# Mutating an antibody Fv against an acyl carrier protein

The target is an acyl carrier protein from Actinomycetes: MEKTAVLAQLKEYLETEVLRDTAIELTDETPLLEWGILTSLMTAQLVGHIRESYGLYVPAEKVVGAHFRNLDSITDLVLELDGDPHARI

The starting Fv, with heavy chain (HC) and light chain (LC) each numbered sequentially: VH: EVHLLESGGNLVQPGGSLRLSCAASGFIVKFFDMSWVRQAPGKGLEWVSGVQANSDNTDYADAVKGRFTITRDNSKNTLYLQMNSLRAEDTAIYYCAKEVQSDIFYNGGSWGQGTLVTVSS VL: DIQMTQSPSSLSASVGDRVTITCQASQDISDELAWYQQKPGKAPELRIYDGTNLDTGVPSRFSGSGSGTDFTFTISSLQPEDIATYYCQQYYTARVTFGPGTKVDIK

Every complex described here is a computed model, and every binding outcome is a prediction rather than a measurement.

## Trial 1

LC Ala94→Gly removes a methyl group from a CDR-L3 residue that has no stable contact with the target. Predicted binding is essentially unchanged, and the starting design remains the baseline. The glycine makes no lasting contact either, so there is probably little to gain or lose here.

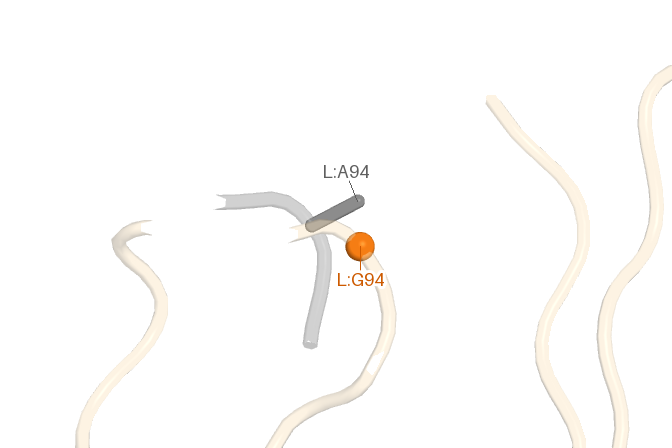
LC Ala94→Gly, with the old side chain gray and the new orange; target residues, blue in close-ups, are too distant to appear here. Dashes in these pictures mark polar contacts in a single prediction; the description keeps to bonds found in a majority of the models.

## Trial 2

HC Gly26→Tyr changes a CDR-H1 residue that grazes target Glu34 and Trp35, while HC Ile104→Tyr replaces a CDR-H3 side chain resting on target Ser40. Computed binding goes down, and neither is kept.

HC Tyr26 makes a backbone hydrogen bond to target Trp35, and HC Tyr104 lies against target Gly36 and Thr39. However, HC Asp103 loses its hydrogen bond to the target Ser40 backbone, suggesting that the added bulk displaces CDR-H3.

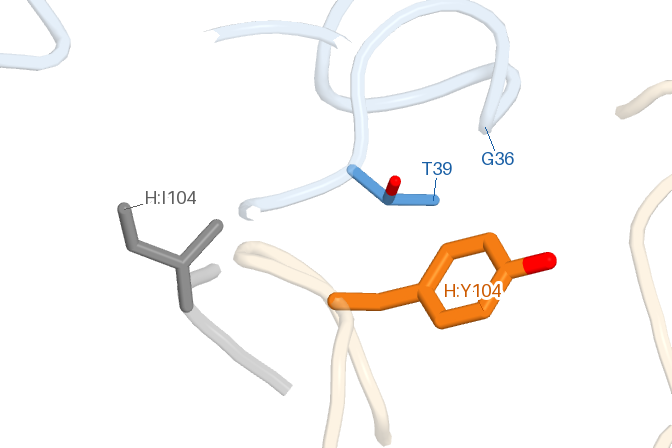
HC Ile104→Tyr near target Gly36 and Thr39, with the old binder superposed on the new pose.

## Trial 3

HC Phe31→Trp enlarges a CDR-H1 ring that covers target Leu19, Gly36 and Ile37. Alongside it, HC Asp103→His replaces the CDR-H3 carboxylate that hydrogen-bonds to the side chain and backbone of target Ser40. Predicted binding is far weaker, so the baseline stands. The complex cannot be modeled reliably, leaving crowding and lost hydrogen bonds as possibilities only.

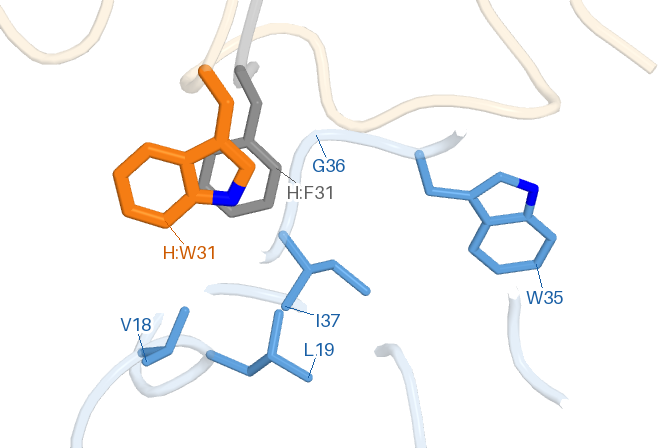
HC Phe31→Trp with target Val18, Leu19, Trp35, Gly36 and Ile37.

## Trial 4

HC Ile104→Val shortens the side chain on target Ser40. HC Phe105→Trp enlarges the neighboring ring, which sits among target Leu33, Leu38, Thr43, Val64, Gly65 and Phe68. The pair is computed to be unfavorable and is dropped.

The indole hydrogen-bonds to target Thr43, and HC Tyr106 reaches target Leu33 and Glu34, but the valine has no consistent partner. HC Asp103 and HC Asn107 also lose hydrogen bonds to the target backbone at Ser40 and Leu33, respectively. The loop seems to sit differently, and either mutation could be responsible.

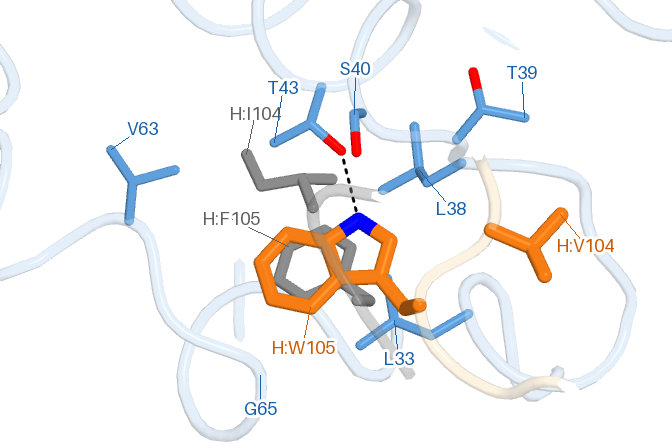
HC Ile104→Val and HC Phe105→Trp with target Leu33, Thr39, Ser40 and Thr43.

## Trial 5

HC Ile28→Thr and HC Phe32→Thr both fall in CDR-H1. The isoleucine touches target Ile24, Trp35 and Ile37 and shares a backbone hydrogen bond with that tryptophan; the phenylalanine leans on target Trp35 and Gly36. Computed binding goes down sharply, and both are discarded. No dependable pose emerges, but small polar side chains would plausibly cover this hydrophobic patch poorly.

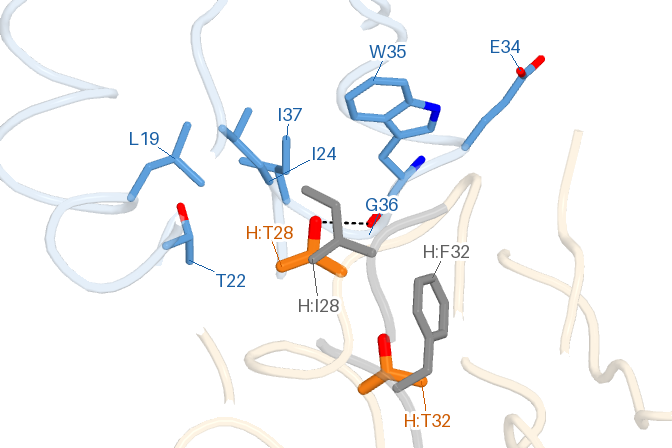
HC Ile28→Thr and HC Phe32→Thr with target Leu19, Ile24, Trp35, Gly36 and Ile37.

## Trial 6

HC Phe31→Gln puts an amide in place of the ring over target Leu19, Gly36 and Ile37. HC Ser55→Thr changes a CDR-H2 residue with no persistent contact. Predicted binding is improved, and both mutations enter the baseline.

The glutamine stays against target Gly36 and hydrogen-bonds to its backbone, while HC Ile28 trades target Ile37 for Leu19. HC Thr55 remains unengaged. A glycine leaves its backbone accessible, so an amide may suit this spot better than a ring, although the mutations are not tested separately.

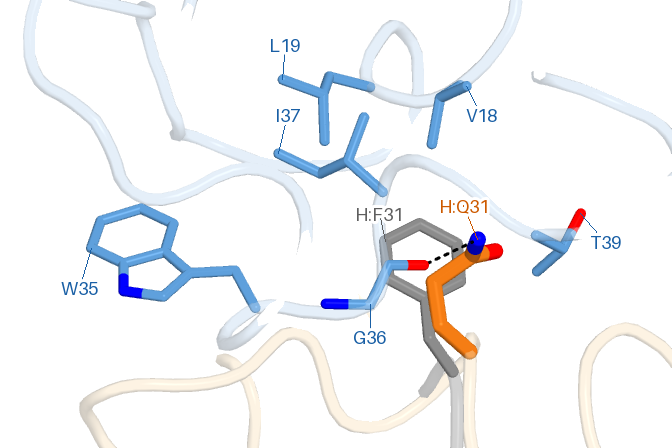
HC Phe31→Gln with target Val18, Leu19, Gly36 and Ile37.

## Trial 7

HC Phe32→Leu removes the aromatic ring beside target Trp35 and Gly36. In CDR-H3, HC Asn107→Ser shortens a residue that hydrogen-bonds to the backbone of target Leu33 and Glu34. The combination is computed to be highly unfavorable and is set aside. The pose is too uncertain to interpret, though leucine lacks the flat face of the ring and serine may fall short of the backbone.

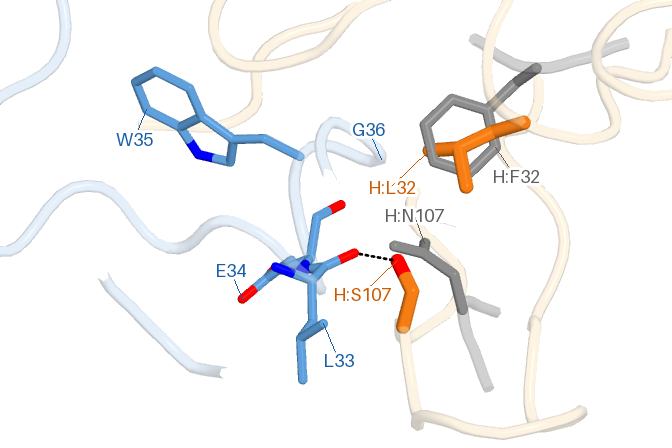
HC Phe32→Leu and HC Asn107→Ser with target Leu33, Glu34, Trp35 and Gly36.

## Trial 8

HC Phe105→Glu is tried alone, replacing a ring that in this baseline contacts target Leu33, Val64, Gly65 and Phe68. Predicted binding is greatly reduced, so the phenylalanine stays.

The glutamate finds a salt bridge with target Arg69 but, of the old partners, keeps only Leu33. HC Asp103 and HC Ile104 also lose their hydrogen bonds to target Ser40. A charge pair apparently cannot repay the loss of hydrophobic packing and the disturbance to the loop.

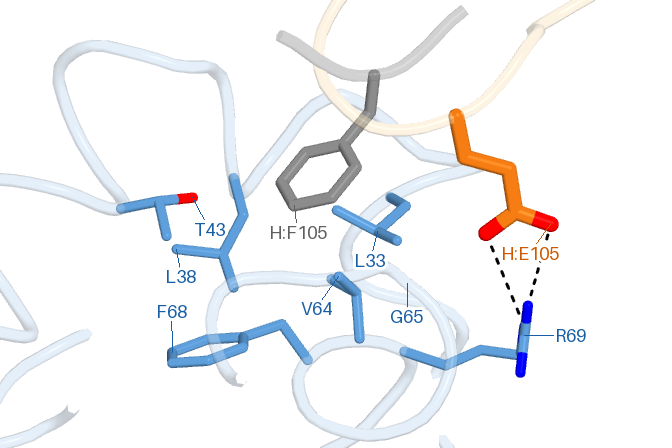
HC Phe105→Glu with target Leu33, Val64, Phe68 and Arg69.

## Trial 9

HC Phe27→Leu alters a CDR-H1 contact with target Trp35, and HC Asp103→Asn neutralizes the partner of target Ser40. Predicted binding is weaker, and the baseline holds.

The leucine only brushes target Glu34 and Trp35, and the asparagine hardly meets target Ser40. New contacts, HC Ile28 with target Ile37 and HC Asn74 with target Asp21, do not compensate. Asparagine exchanges an acceptor oxygen for a donor group, which may spoil the serine site, but the lost ring could matter too.

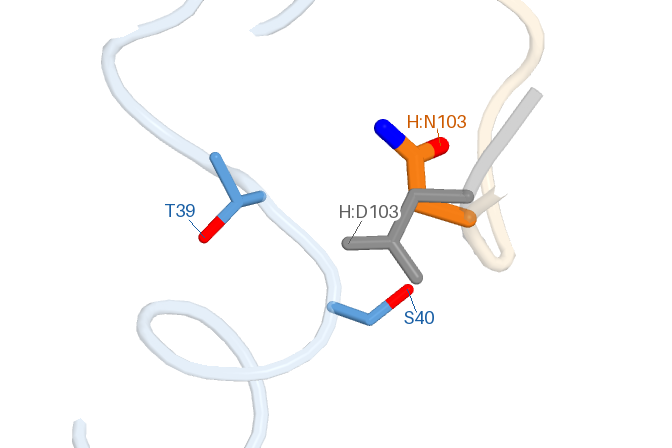
HC Asp103→Asn with target Thr39 and Ser40.

## Trial 10

HC Lys30→Arg and HC Asp103→Glu each preserve charge while adding length. The CDR-H1 lysine forms a salt bridge with target Asp21 and hydrogen-bonds to the target Val18 backbone; the aspartate holds target Ser40. Computed binding goes down, and neither is carried forward.

Arginine reproduces the lysine's contacts, and HC Gln31 gains a bond to the target Ile37 backbone. The glutamate, however, touches target Ser40 without hydrogen-bonding, which suggests that this site depends on reach as well as charge.

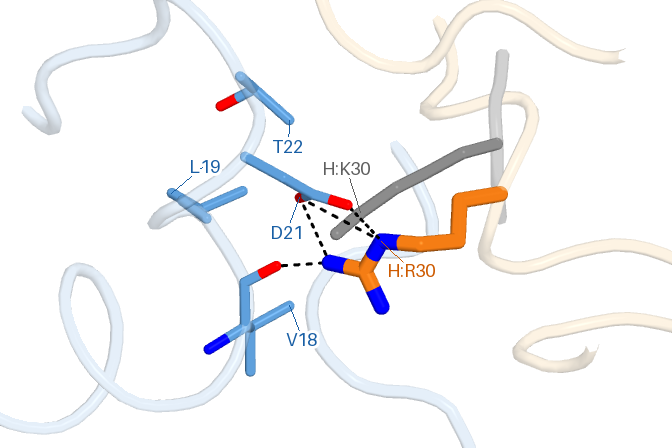
HC Lys30→Arg with target Val18, Leu19, Asp21 and Thr22.

## Trial 11

HC Phe105→Trp returns at the ring contacting target Leu33, Val64, Gly65 and Phe68. This time it comes with LC Thr52→Ser, at a CDR-L2 position with no stable contact. Computed binding goes up substantially, and this design becomes the baseline.

The indole keeps those partners, adds target Leu38, Thr39 and Val63, and hydrogen-bonds to target Thr43, which HC Ile104 now touches too. LC Ser52 stays unengaged, so fuller packing by tryptophan is the likelier explanation, though it is not isolated. The contrast with trial 4 may reflect retention of HC Ile104, but the baseline also differs.

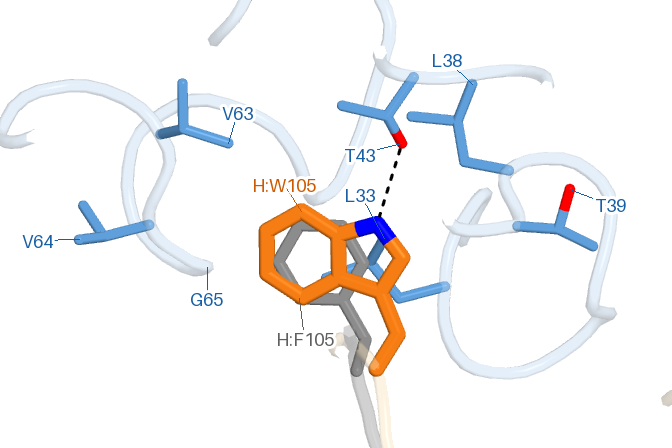
HC Phe105→Trp with target Leu33, Leu38, Thr39, Thr43, Val63 and Val64.

## Trial 12

HC Lys30→Asn shortens and neutralizes the residue meeting target Val18, Asp21 and Thr22. HC Ile104→Met removes the branch from a side chain against target Ser40 and Thr43. Predicted binding is much weaker, and the pair is dropped.

The asparagine has no settled contact, and the methionine keeps only its packing against target Ser40. Framework residue HC Asn74 also loses a hydrogen bond to target Asp21, and HC Phe27 leaves target Trp35. Losing the salt bridge probably contributes, perhaps along with a looser CDR-H3.

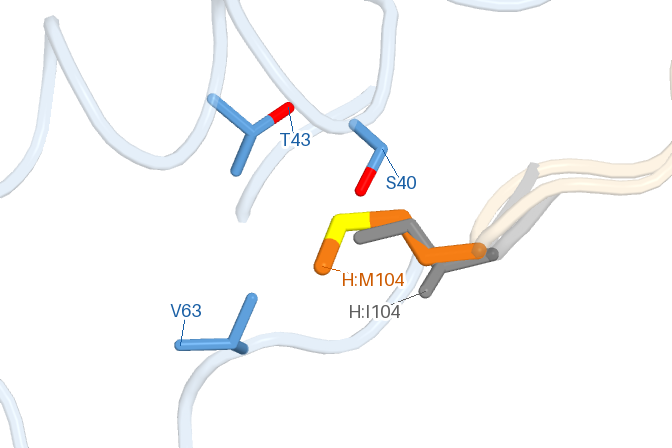
HC Ile104→Met with target Ser40, Thr43 and Val63.

## Trial 13

HC Gly26→Arg adds a long side chain where glycine skims target Glu34 and Trp35. HC Phe32→Tyr adds a hydroxyl to the ring on target Trp35 and Gly36. Together they are computed to be strongly unfavorable, leaving the baseline in place.

The arginine reaches target Trp35, but HC Phe27, HC Ile28 and the new tyrosine all fail to pack against it. Breaking up this hydrophobic cluster is the likely cost, whichever mutation causes it.

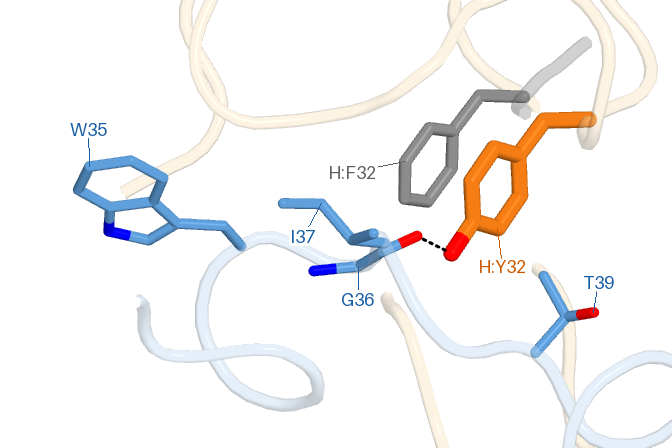
HC Phe32→Tyr with target Trp35, Gly36, Ile37 and Thr39.

## Trial 14

HC Gly26→Ser places a small side chain near target Glu34 and Trp35, while HC Asp103→Ser replaces the carboxylate bonded to target Ser40. Predicted binding is severely reduced, and neither is retained. There is no trustworthy pose to explain this, although losing the aspartate's hydrogen bonds would fit trials 9 and 10.

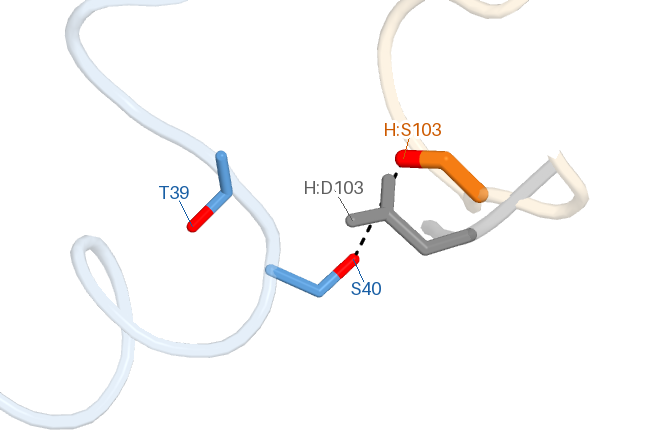
HC Asp103→Ser with target Thr39 and Ser40.

## Trial 15

HC Phe32→Ile replaces the ring against target Trp35 and Gly36, and HC Asn107→Tyr replaces the amide bonded to the backbone of target Leu33 and Glu34. Computed binding goes down steeply, so the baseline stays.

The isoleucine scarcely reaches target Gly36. The tyrosine lies on target Leu33 and Gly36 and bonds to the target Leu38 backbone, but HC Trp105 loses that leucine and HC Asp103 loses the target Ser40 backbone. The new contacts appear to come at the expense of established ones.

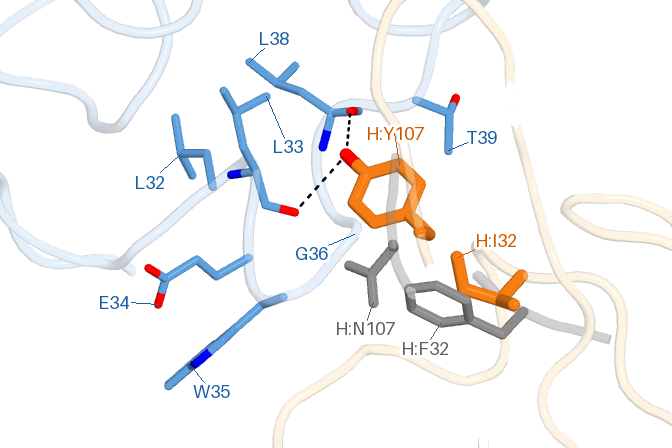
HC Phe32→Ile and HC Asn107→Tyr with target Leu33, Glu34, Trp35, Gly36 and Leu38.

## Trial 16

HC Ile104→Asp and HC Trp105→Glu introduce adjacent acids. The isoleucine contacts target Ser40 and Thr43, and the tryptophan spans the target surface from Leu33 and Leu38 to Val64 and Phe68. Predicted binding is far weaker, and both are rejected. No reliable arrangement is found, but burying carboxylates against a largely nonpolar surface is probably costly, as trial 8 suggests.

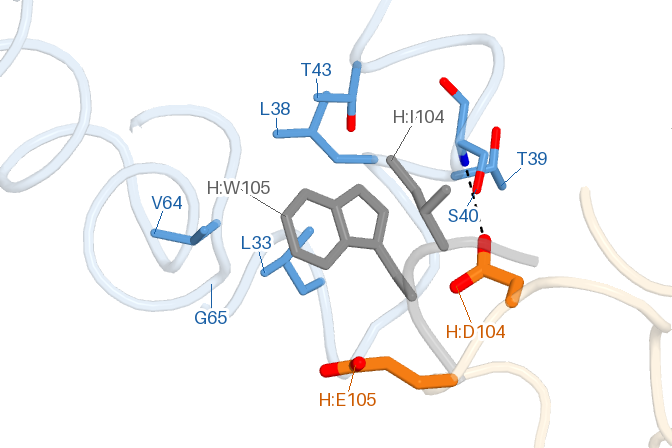
HC Ile104→Asp and HC Trp105→Glu with target Leu33, Leu38, Ser40, Thr43 and Val64.

## Trial 17

HC Ile28→Val trims a carbon from the side chain nestled among target Leu19, Ile24, Trp35 and Ile37. Predicted binding is stronger, and the mutation joins the baseline.

Valine keeps the same partners and the backbone hydrogen bond with target Trp35, while HC Ile104 loses contact with target Thr43. The contacts do not explain the gain; the smaller branched side chain may simply fit with less strain.

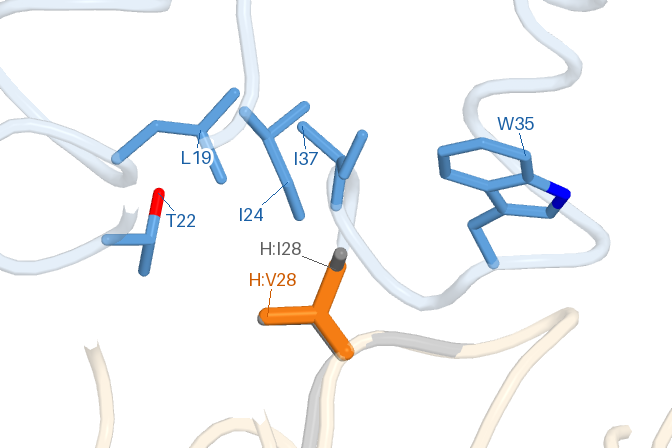
HC Ile28→Val with target Leu19, Thr22, Ile24, Trp35 and Ile37.

## What the predictions favor

The best design carries HC Ile28→Val, HC Phe31→Gln, HC Ser55→Thr, HC Phe105→Trp and LC Thr52→Ser. Its predicted binding is far stronger than that of the starting Fv, and its interface is modeled with confidence.

Its sequence is: VH: EVHLLESGGNLVQPGGSLRLSCAASGFVVKQFDMSWVRQAPGKGLEWVSGVQANTDNTDYADAVKGRFTITRDNSKNTLYLQMNSLRAEDTAIYYCAKEVQSDIWYNGGSWGQGTLVTVSS VL: DIQMTQSPSSLSASVGDRVTITCQASQDISDELAWYQQKPGKAPELRIYDGSNLDTGVPSRFSGSGSGTDFTFTISSLQPEDIATYYCQQYYTARVTFGPGTKVDIK

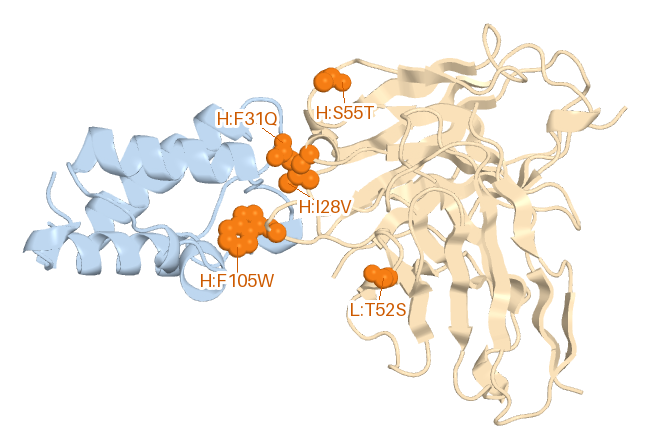
The final complex, with the target pale blue, the binder pale orange and side chains that differ from the start as orange spheres.

The heavy chain carries the modeled interface. In CDR-H1, the predictions favor a hydrophobic cluster around target Trp35, built from aromatic HC Phe27 and HC Phe32 and compact, branched HC Val28. Polar contacts border it: HC Gln31 bonds to the backbone of target Gly36 and Ile37, and positively charged HC Lys30 pairs with target Asp21, supported by framework residues HC Asn74 and HC Ser75.

In CDR-H3, they favor a large aromatic, HC Trp105, which covers the target's Leu33, Leu38, Val64 and Phe68 while hydrogen-bonding to its Thr43. Around it, they prefer the short carboxylate of HC Asp103 and the branched HC Ile104 at target Ser40, and the amide of HC Asn107 on the backbone of target Leu33 and Glu34.

The clearest thing to avoid is an acid at HC position 105. Every design replacing HC Gly26, Phe32, Asp103, Ile104 or Asn107 also has weaker predicted binding, although those mutations always come in pairs, so their individual costs are uncertain. Across these trials, new contacts do not make up for disturbing the packing around target Trp35 or the hydrogen bonds from HC Asp103 to target Ser40.